# Point mutations in a minibinder against inhibitor of vertebrate lysozyme

Target, inhibitor of vertebrate lysozyme from Pseudomonadota: MSFNPMQGASVMKKTLIALFLSFTMLSAYAQSDLTVSSLATHNETKAAFEKMVGKHPLPRWVTEGGTHSQNRQVNIDGKHFLVLNACKPHDCAAQNIAVLYSAEAKKMAGVFSTRDDKASSQTLIWLNMDDDLSIDGKTVLLAALTGSLENHPDQFNFK

Starting minibinder, 68 residues: MSALYELEIVKRIEIGEDEALVILRDREGRKYFVVLEPGEPAKHMDAEEVIEKYREYLSEETLEEILS

A model of the two together, with the target as the first chain:
């Protein structure tokens, strides 16, 4: 009775595939954990978040944790950005924030939205917008504040 | 105007380097108009205001869409 080396090769092949899949899942999981409040509090991002907000008086729920949506990724001017959303708990129509973040590009910019009680206007406060993010960045942030990015995630890649 | 998360962007028209007119629609087909510009609070505009201010940037097709 002799055993084939084929059993050994098959086991090694399956082990390599399992290790590869585990590595890719860890990367995806780590990226999906980011929220607007984690950007405000994590050591790696809080300085950039503070620079983004500047002197704008944002409400406490922004850093303590709002109701957040699934993160999306967009391309602007050949750079990859994560798009993050959060809104005021139990009152998402009243106050909303969207953030564009790229660790690679060293950029964090955003928009804070408030609805007036009169319901005749929305007020948008742009946070750390620059020439690189110009109207394309503002368009992505507006899409994130609306249903557009969630419903059409592939339509907001620019240049 | 409905809350922003209930709207969908249907068109963006570049007015200049840092200005765009965005046309949005709700589920009932009602249209809303938002101007994006540096340093200014964005406000909705009605169709008459959009046409008066931005006529030269509107194609015939877009003008018909706004008025329908």
């Amino acid at each position: 009775m002799s055993f084939n080396p084929m059993q050994g090769a098959s086991v090694m092949k399956k082990t390599l595939i399992a290790l590869f899949l585990s590595f890719t899942m860890l990367s995806a999981y780590a990226q999906s954990d980011l929220t607007v409040s984690s950007l405000a509090t994590h050591n790696e991002t809080k300085a950039a978040f503070e620079k983004m907000v500047g002197k704008h008086p944002l409400p406490r729920w922004v850093t303590e944790g709002g109701t957040h949506s699934q993160n999306r990724q967009v391309n602007i001017d050949g750079k990859h950005f994560l798009v993050l959303n959060a809104c005021k708990p139990h009152d998402c129509a009243a106050q909303n924030i969207a953030v564009l973040y790229s660790a690679e590009a060293k950029k964090m910019a955003g928009v804070f939205s408030t609805r007036d009680d009169k319901a005749s206007s929305q007020t948008l406060i742009w946070l750390n917008m620059d020439d690189d993010l110009s109207i394309d960045g503002k368009t992505v942030l507006l899409a994130a504040l609306t249903g557009s990015l969630e419903n059409h995630p592939d339509q907001f890649n620019f240049k | 105007m409905s809350a922003l998360y209930e709207l969908e962007i249907v068109k963006r028209i570049e007015i200049g380097e840092d200005e765009a007119l965005v046309i949005l629609r709700d589920r009932e087909g009602r249209k809303y108009f938002v101007v994006l510009e540096p340093g200014e609070p964005a406000k909705h505009m009605d169709a008459e205001e959009v046409i008066e201010k931005y006529r030269e940037y509107l194609s015939e097709e877009t003008l018909e869409e706004i008025l329908s």

The site comprised a target helix (Ile135 to Leu145), the loop after it, and a strand bearing Leu124 and Trp126. In the starting design, the binder's N-terminal loop lay against target Ala93, Gln122 and Leu145 to Gly147, and three binder strands met the helix. All structures and binding outcomes described here came from prediction, and none was measured.

## Trial 1: A42S

A42S was predicted to leave the binder's hold on the target tighter than in the starting design. Binder Ala42, in a loop, had rested against target Leu124, whereas serine formed a hydrogen bond with target Trp126. The hydroxyl probably helped by adding a polar contact with little extra bulk. This variant became the current lead.

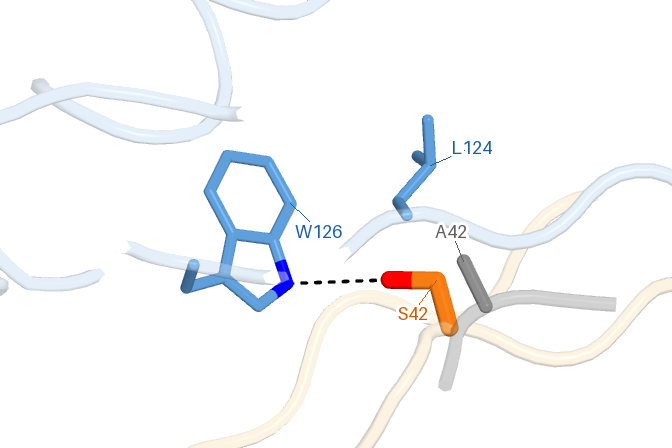
A42S beside target Leu124 and Trp126, with the old side chain in gray, the new one in orange and target residues in blue. These views use one predicted model apiece and draw its polar contacts as dashes; only those that persist from model to model count as bonds in the text.

## Trial 2: V22I

There was reason to expect that V22I strengthened binding. Both valine and isoleucine, on the binder's second strand, contacted Leu142 of the target helix. The extra carbon may have filled the space against this hydrophobic residue more completely. The mutation was carried forward, giving A42S+V22I.

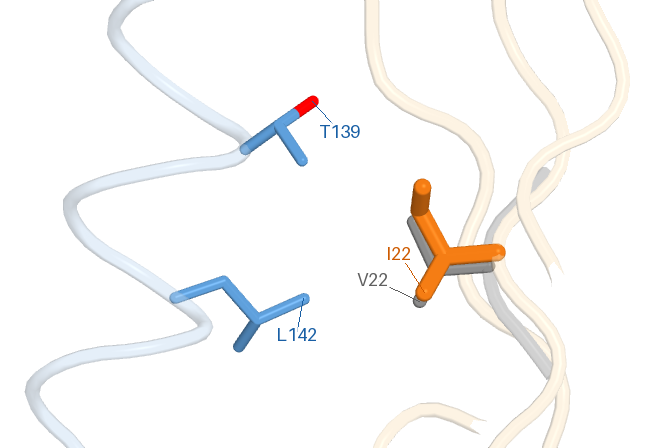
V22I beside target Thr139 and Leu142.

## Trial 3: L4P

The predicted effect of L4P was much weaker binding. Leu4, in the binder's N-terminal loop, had nestled against target Gln122, Leu145 and Thr146, while proline only grazed target Asn96 and Leu145. The loop also lost its hydrogen bonds to target Arg115, and binder Leu7 switched its backbone bond from target Gly147 to Thr146. The rigid proline ring probably both reduced packing and reshaped the loop. Leu4 was retained.

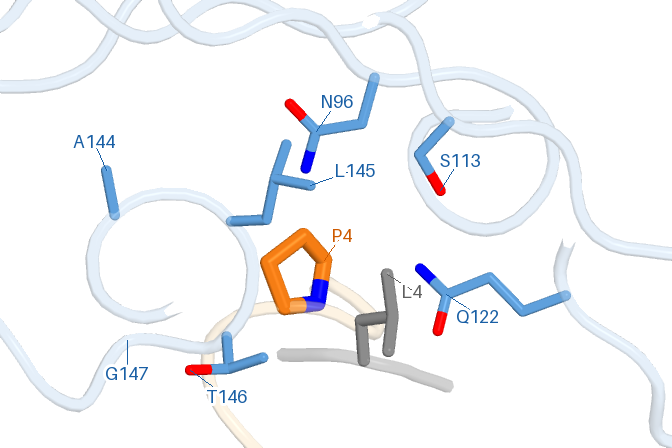
L4P among target residues including Asn96, Gln122, Leu145 and Thr146.

## Trial 4: E8M

For this binder, E8M was computed to hinder binding severely. Glu8, on the binder's first strand, had hydrogen-bonded to target Asn151 and His152. Methionine has similar reach but no carboxylate to accept such bonds. The variant could not be placed reliably, so that explanation rested on the old contacts alone, and the current lead stood.

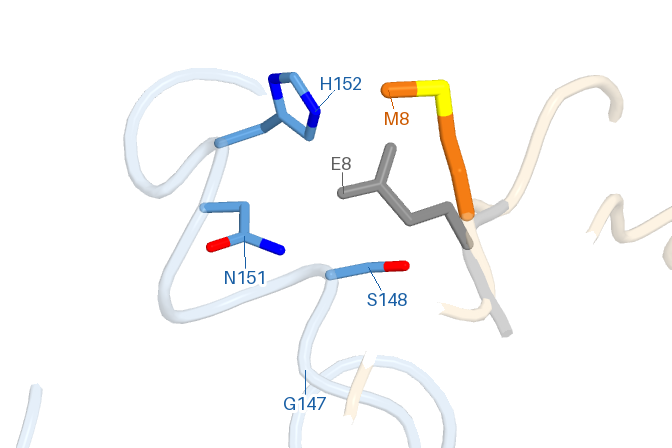
E8M near target Gly147, Ser148, Asn151 and His152.

## Trial 5: E8L

E8L left the modelled hold on the target far looser than that of the current lead. No dependable binding arrangement emerged. A leucine side chain cannot hydrogen-bond to target Asn151 or His152, and together with E8M the result suggested that this polar patch needed a polar partner. The mutation was discarded.

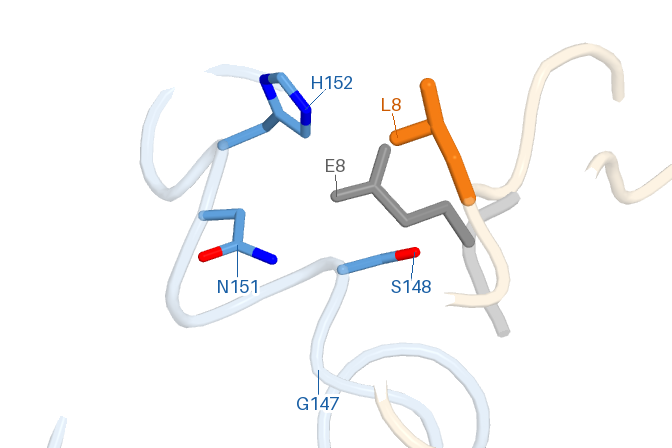
E8L near target Gly147, Ser148, Asn151 and His152.

## Trial 6: G39W

There was reason to expect much weaker binding with G39W. In this binder loop, glycine and tryptophan alike only brushed target Lys138. Binder Pro38 gained a backbone bond to that lysine, but the binder's N-terminal loop lost its bonds to target Arg115 and the packing of Leu4 on target Gln122. The large ring found no surface to cover and may have disturbed the fit indirectly. Gly39 was kept.

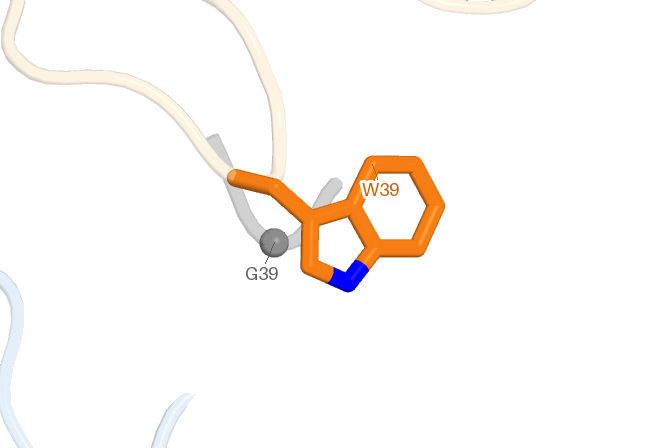
G39W, with no target residue near enough to be drawn.

## Trial 7: I9V

The computed effect of I9V was a large loss of binding. Ile9, on the binder's first strand, had sat among target Leu142, Ala143, Ser148 and Phe156, with a backbone hydrogen bond to Ser148. The valine variant had no well-defined position on the target. One carbon shorter, it probably underfilled this mostly hydrophobic pocket, and it was not adopted.

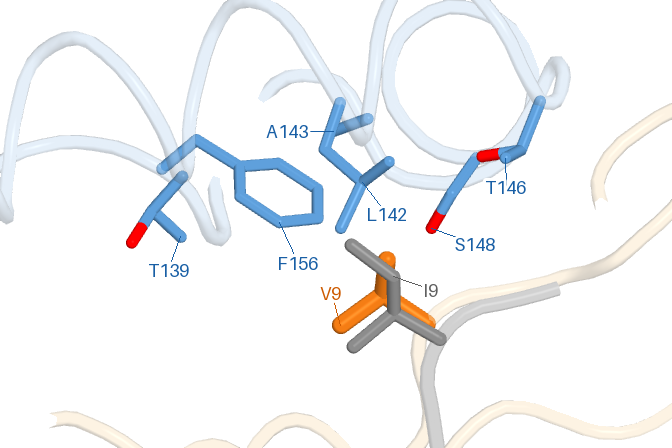
I9V among target residues including Leu142, Ala143, Ser148 and Phe156.

## Trial 8: A20S

In this binder, A20S was predicted to hinder binding greatly. Ala20, on the binder's second strand, had touched target Ile135, and the serine variant gave no trustworthy complex. A hydroxyl may have been costly against this aliphatic side chain, which, unlike target Trp126 in trial 1, offered no hydrogen-bond partner. Ala20 stayed.

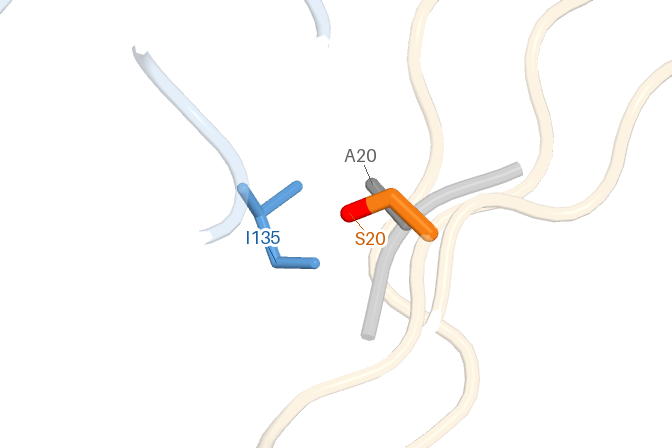
A20S beside target Ile135.

## Trial 9: I22N

I22N left the predicted hold much looser than in the current lead. Asparagine still contacted target Leu142, and binder Val34, Gly39 and Glu40 gained contacts, although binder Ser2 lost its bond to target Arg115. These changes did not readily explain so large a drop. Placing a polar amide against leucine was a plausible cause. Ile22 was retained.

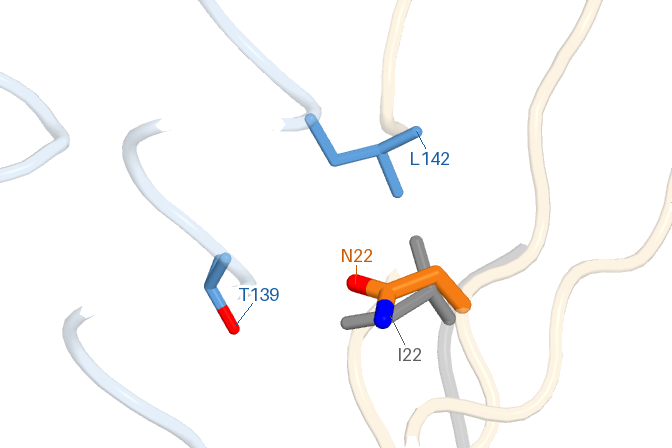
I22N beside target Thr139 and Leu142.

## Trial 10: G39E

G39E was expected to make binding much weaker. Despite its opposite charge, glutamate made only glancing contact with target Lys138, as glycine had. The binder's N-terminal loop lost backbone bonds to target Arg115 and Gly147. With both tryptophan and glutamate faring poorly, the loop around position 39 may have depended on the backbone freedom of glycine. The current lead was unchanged.

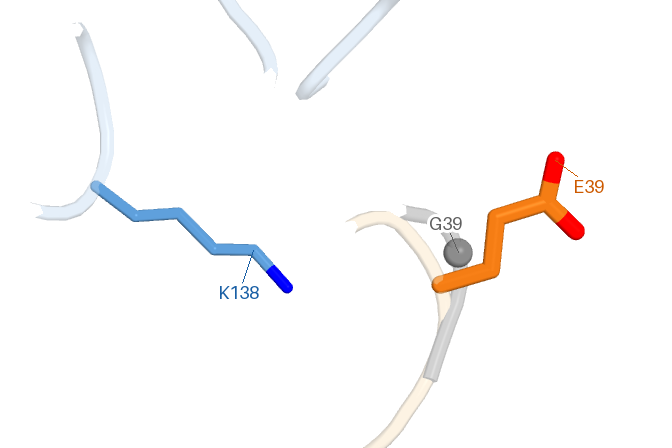
G39E near target Lys138.

## Trial 11: E8D

The predicted result of E8D was binding neither appreciably stronger nor weaker. Aspartate kept the hydrogen bond to target His152 and bonded to target Ser148 in place of Asn151. Set against methionine and leucine, this suggested that the carboxylate mattered more than side-chain length. With no clear gain, Glu8 remained.

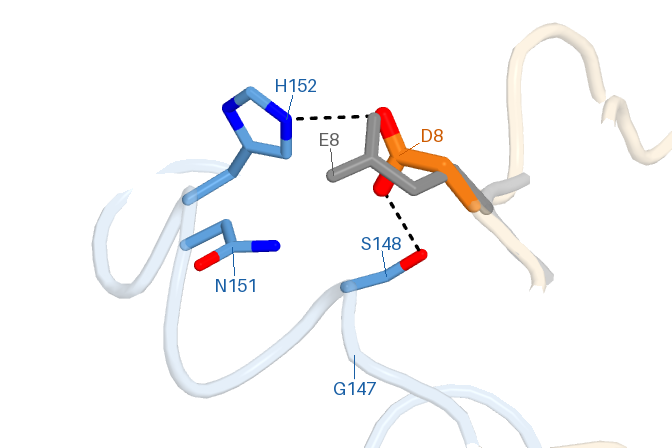
E8D near target Gly147, Ser148, Asn151 and His152.

## Trial 12: R12Y

For this binder, R12Y was modelled as strongly hindering binding. Arg12, on the binder's first strand, had formed a salt bridge with target Asp136 and a hydrogen bond with Thr139, while lying against Ile135, Thr139 and Phe158. The placement of the tyrosine variant was uncertain. A neutral, rigid ring presumably could not replace both the charge and the flexible reach of arginine, which was kept.

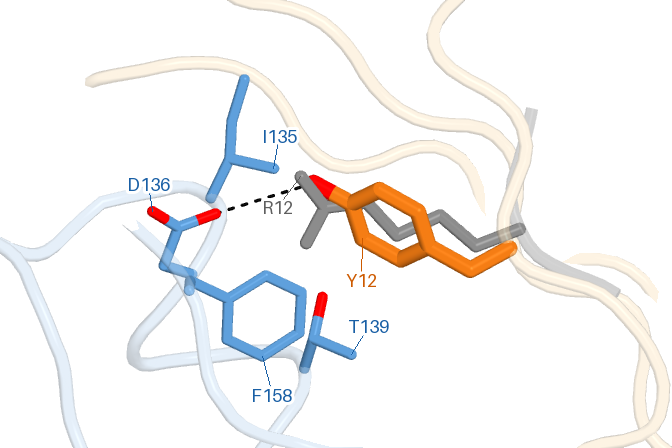
R12Y among target Ile135, Asp136, Thr139 and Phe158.

## Trial 13: L7F

L7F left the computed hold far looser than that of the current lead. Leu7, in the loop just before the binder's first strand, had engaged target Gly147 through a backbone-to-backbone hydrogen bond. Phenylalanine could in principle do the same, and no reliable complex was obtained, so the contacts left the loss unexplained. The mutation was dropped.

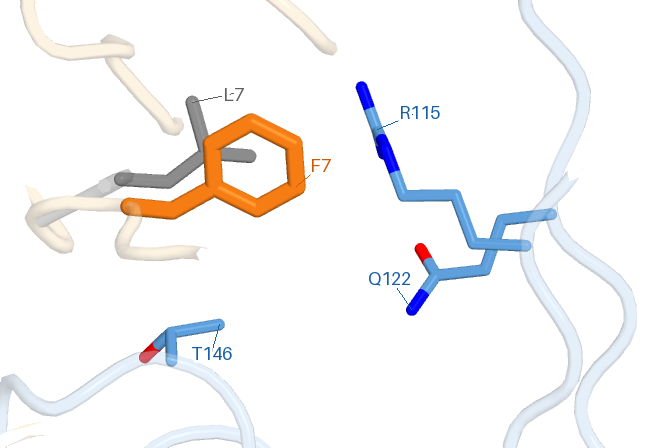
L7F near target Arg115, Gln122 and Thr146.

## Trial 14: E37R

There was reason to expect that E37R made binding stronger. This binder loop position kept its backbone hydrogen bond to target Lys138. Elsewhere, binder Ser42 gained a backbone pairing with target Leu124, and binder Tyr5 met target Cys92, while binder Ser2 and Ala20 lost contacts. A like-charge approach between binder Glu14 and target Asp136 disappeared, but another arose between binder Asp18 and target Asp131. The benefit therefore seemed indirect, perhaps a small reseating of the binder. The current lead became A42S+V22I+E37R.

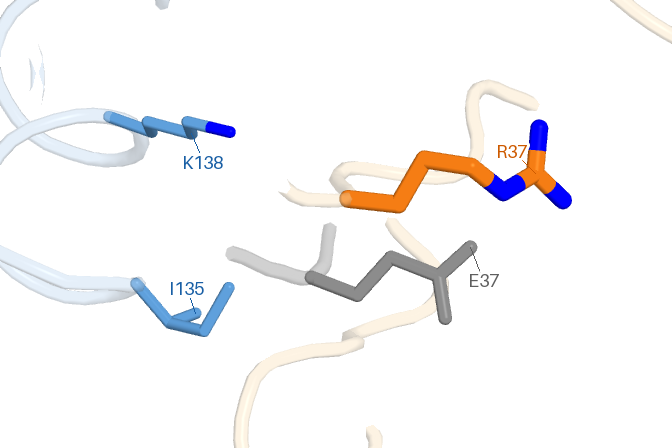
E37R near target Ile135 and Lys138.

## Trial 15: I22Y

The expected effect of I22Y was much weaker binding. Isoleucine had fitted against target Leu142, whereas the tyrosine variant could not be positioned with confidence. The ring was probably too large for the space between binder strand and target helix, consistent with a preference for a medium-sized aliphatic residue. Ile22 stayed.

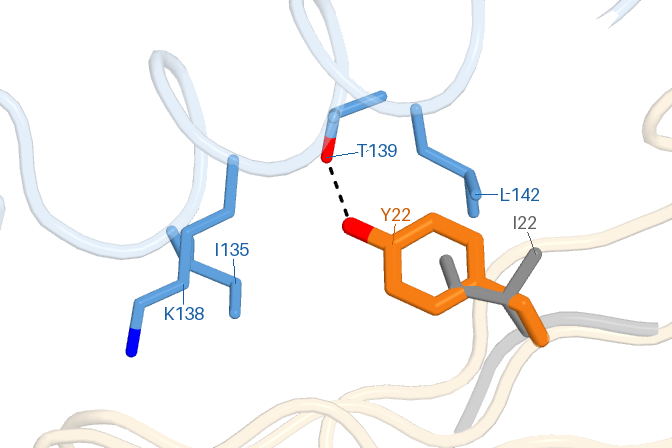
I22Y among target Ile135, Lys138, Thr139 and Leu142.

## Trial 16: E19V

For this binder, E19V was predicted to help binding greatly. Glu19, on the binder's second strand, had only skimmed target Ile135, and valine made no persistent target contact. Binder Leu4 gained a backbone bond to target Gln122 and contact with target Leu124, and binder Val34 reached target Leu142, while binder Met1 and Ala3 lost some packing.

Direct contacts at position 19 did not explain the gain. Valine favors strand conformations and may have steadied the binder's sheet, and removing a negative charge near the acidic start of the target helix may also have helped. The mutation joined the current lead.

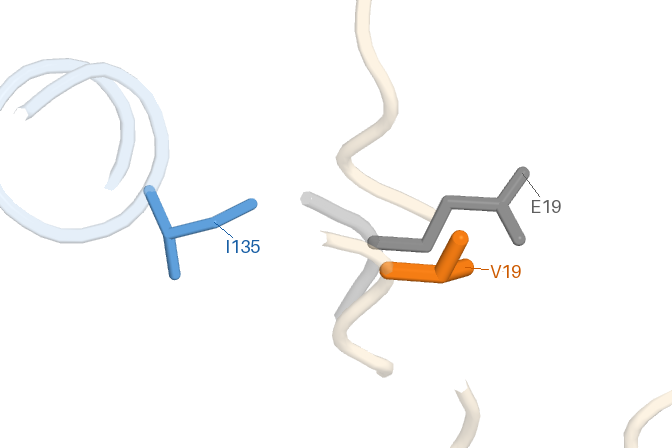
E19V near target Ile135.

## Trial 17: R12Y

Repeated on the current lead, R12Y left the predicted hold far looser. Tyrosine kept contact with target Ile135 but lacked arginine's salt bridge to Asp136, hydrogen bond to Thr139 and packing against Phe158. Binder His44 also lost its backbone pairing with target Gln122. These losses supported the interpretation of trial 12, and Arg12 was retained.

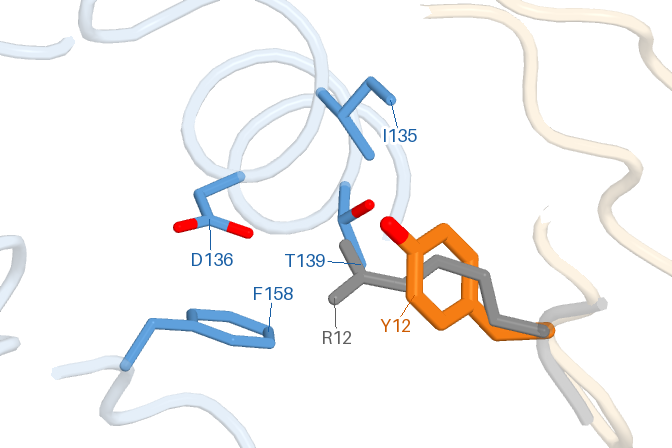
R12Y beside target Ile135, Asp136, Thr139 and Phe158.

## Trial 18: L7F

There was reason to expect that L7F, retried on the current lead, weakened binding. Phenylalanine leaned on target Thr146, but the backbone bond to target Gly147 was gone. Binder Tyr5 gained packing and binder Glu6 formed a salt bridge with target Arg115, whereas binder Met1 left target Ser120 and Ser121, and binder Leu4 lost its bond to target Gln122. The ring apparently shifted the loop at a net cost. Leu7 was kept.

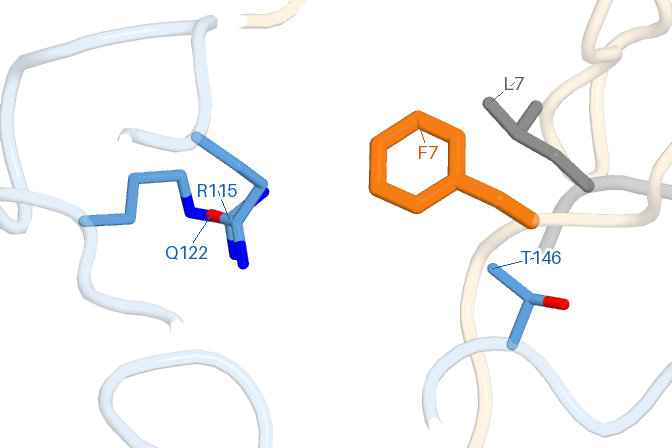
L7F beside target Arg115, Gln122 and Thr146.

## Final design: E19V+V22I+E37R+A42S

The best design overall carried E19V+V22I+E37R+A42S. Its interface was modelled with confidence, and it was predicted to bind far better than the starting design.

Final sequence: MSALYELEIVKRIEIGEDVALIILRDREGRKYFVVLRPGEPSKHMDAEEVIEKYREYLSEETLEEILS

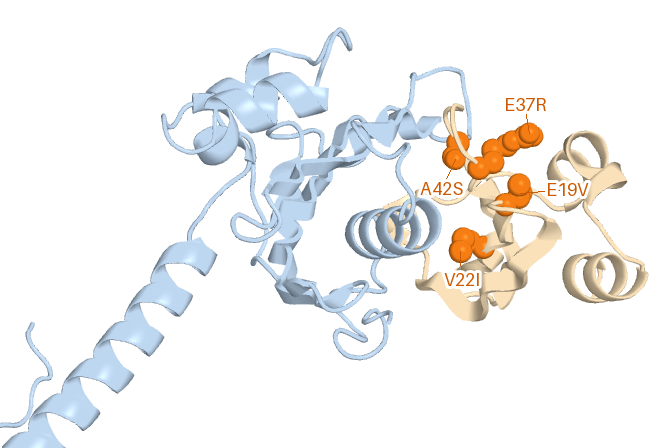
The final complex, with the target in pale blue, the binder in pale orange and side chains that differ from the start as orange spheres.

## What the target wants from a binder

The predictions favored closely fitted aliphatic side chains around target Leu142. Binder Ile9 and Ile22 filled this role, with Val34 and Leu36 extending the packing. Around them, the preferred polar groups were a carboxylate at binder position 8 for target His152, arginine at 12 for target Asp136 and Thr139, and a small hydroxyl at 42 for target Trp126.

Backbone pairing also carried the final modelled interface, joining binder Leu7, Ser42 and His44 to target Gly147, Leu124 and Gln122, respectively. The predictions favored keeping Leu4, Leu7 and Gly39 in the binder's loops. They also favored valine at 19 and arginine at 37 over glutamate, apparently through indirect effects.

The changes they disfavored in the binder were a shorter side chain at 9, a polar or aromatic one at 22, a nonpolar one at 8, serine at 20 and tyrosine at 12. In the loops, they weighed against proline at 4, phenylalanine at 7, and tryptophan or glutamate at 39.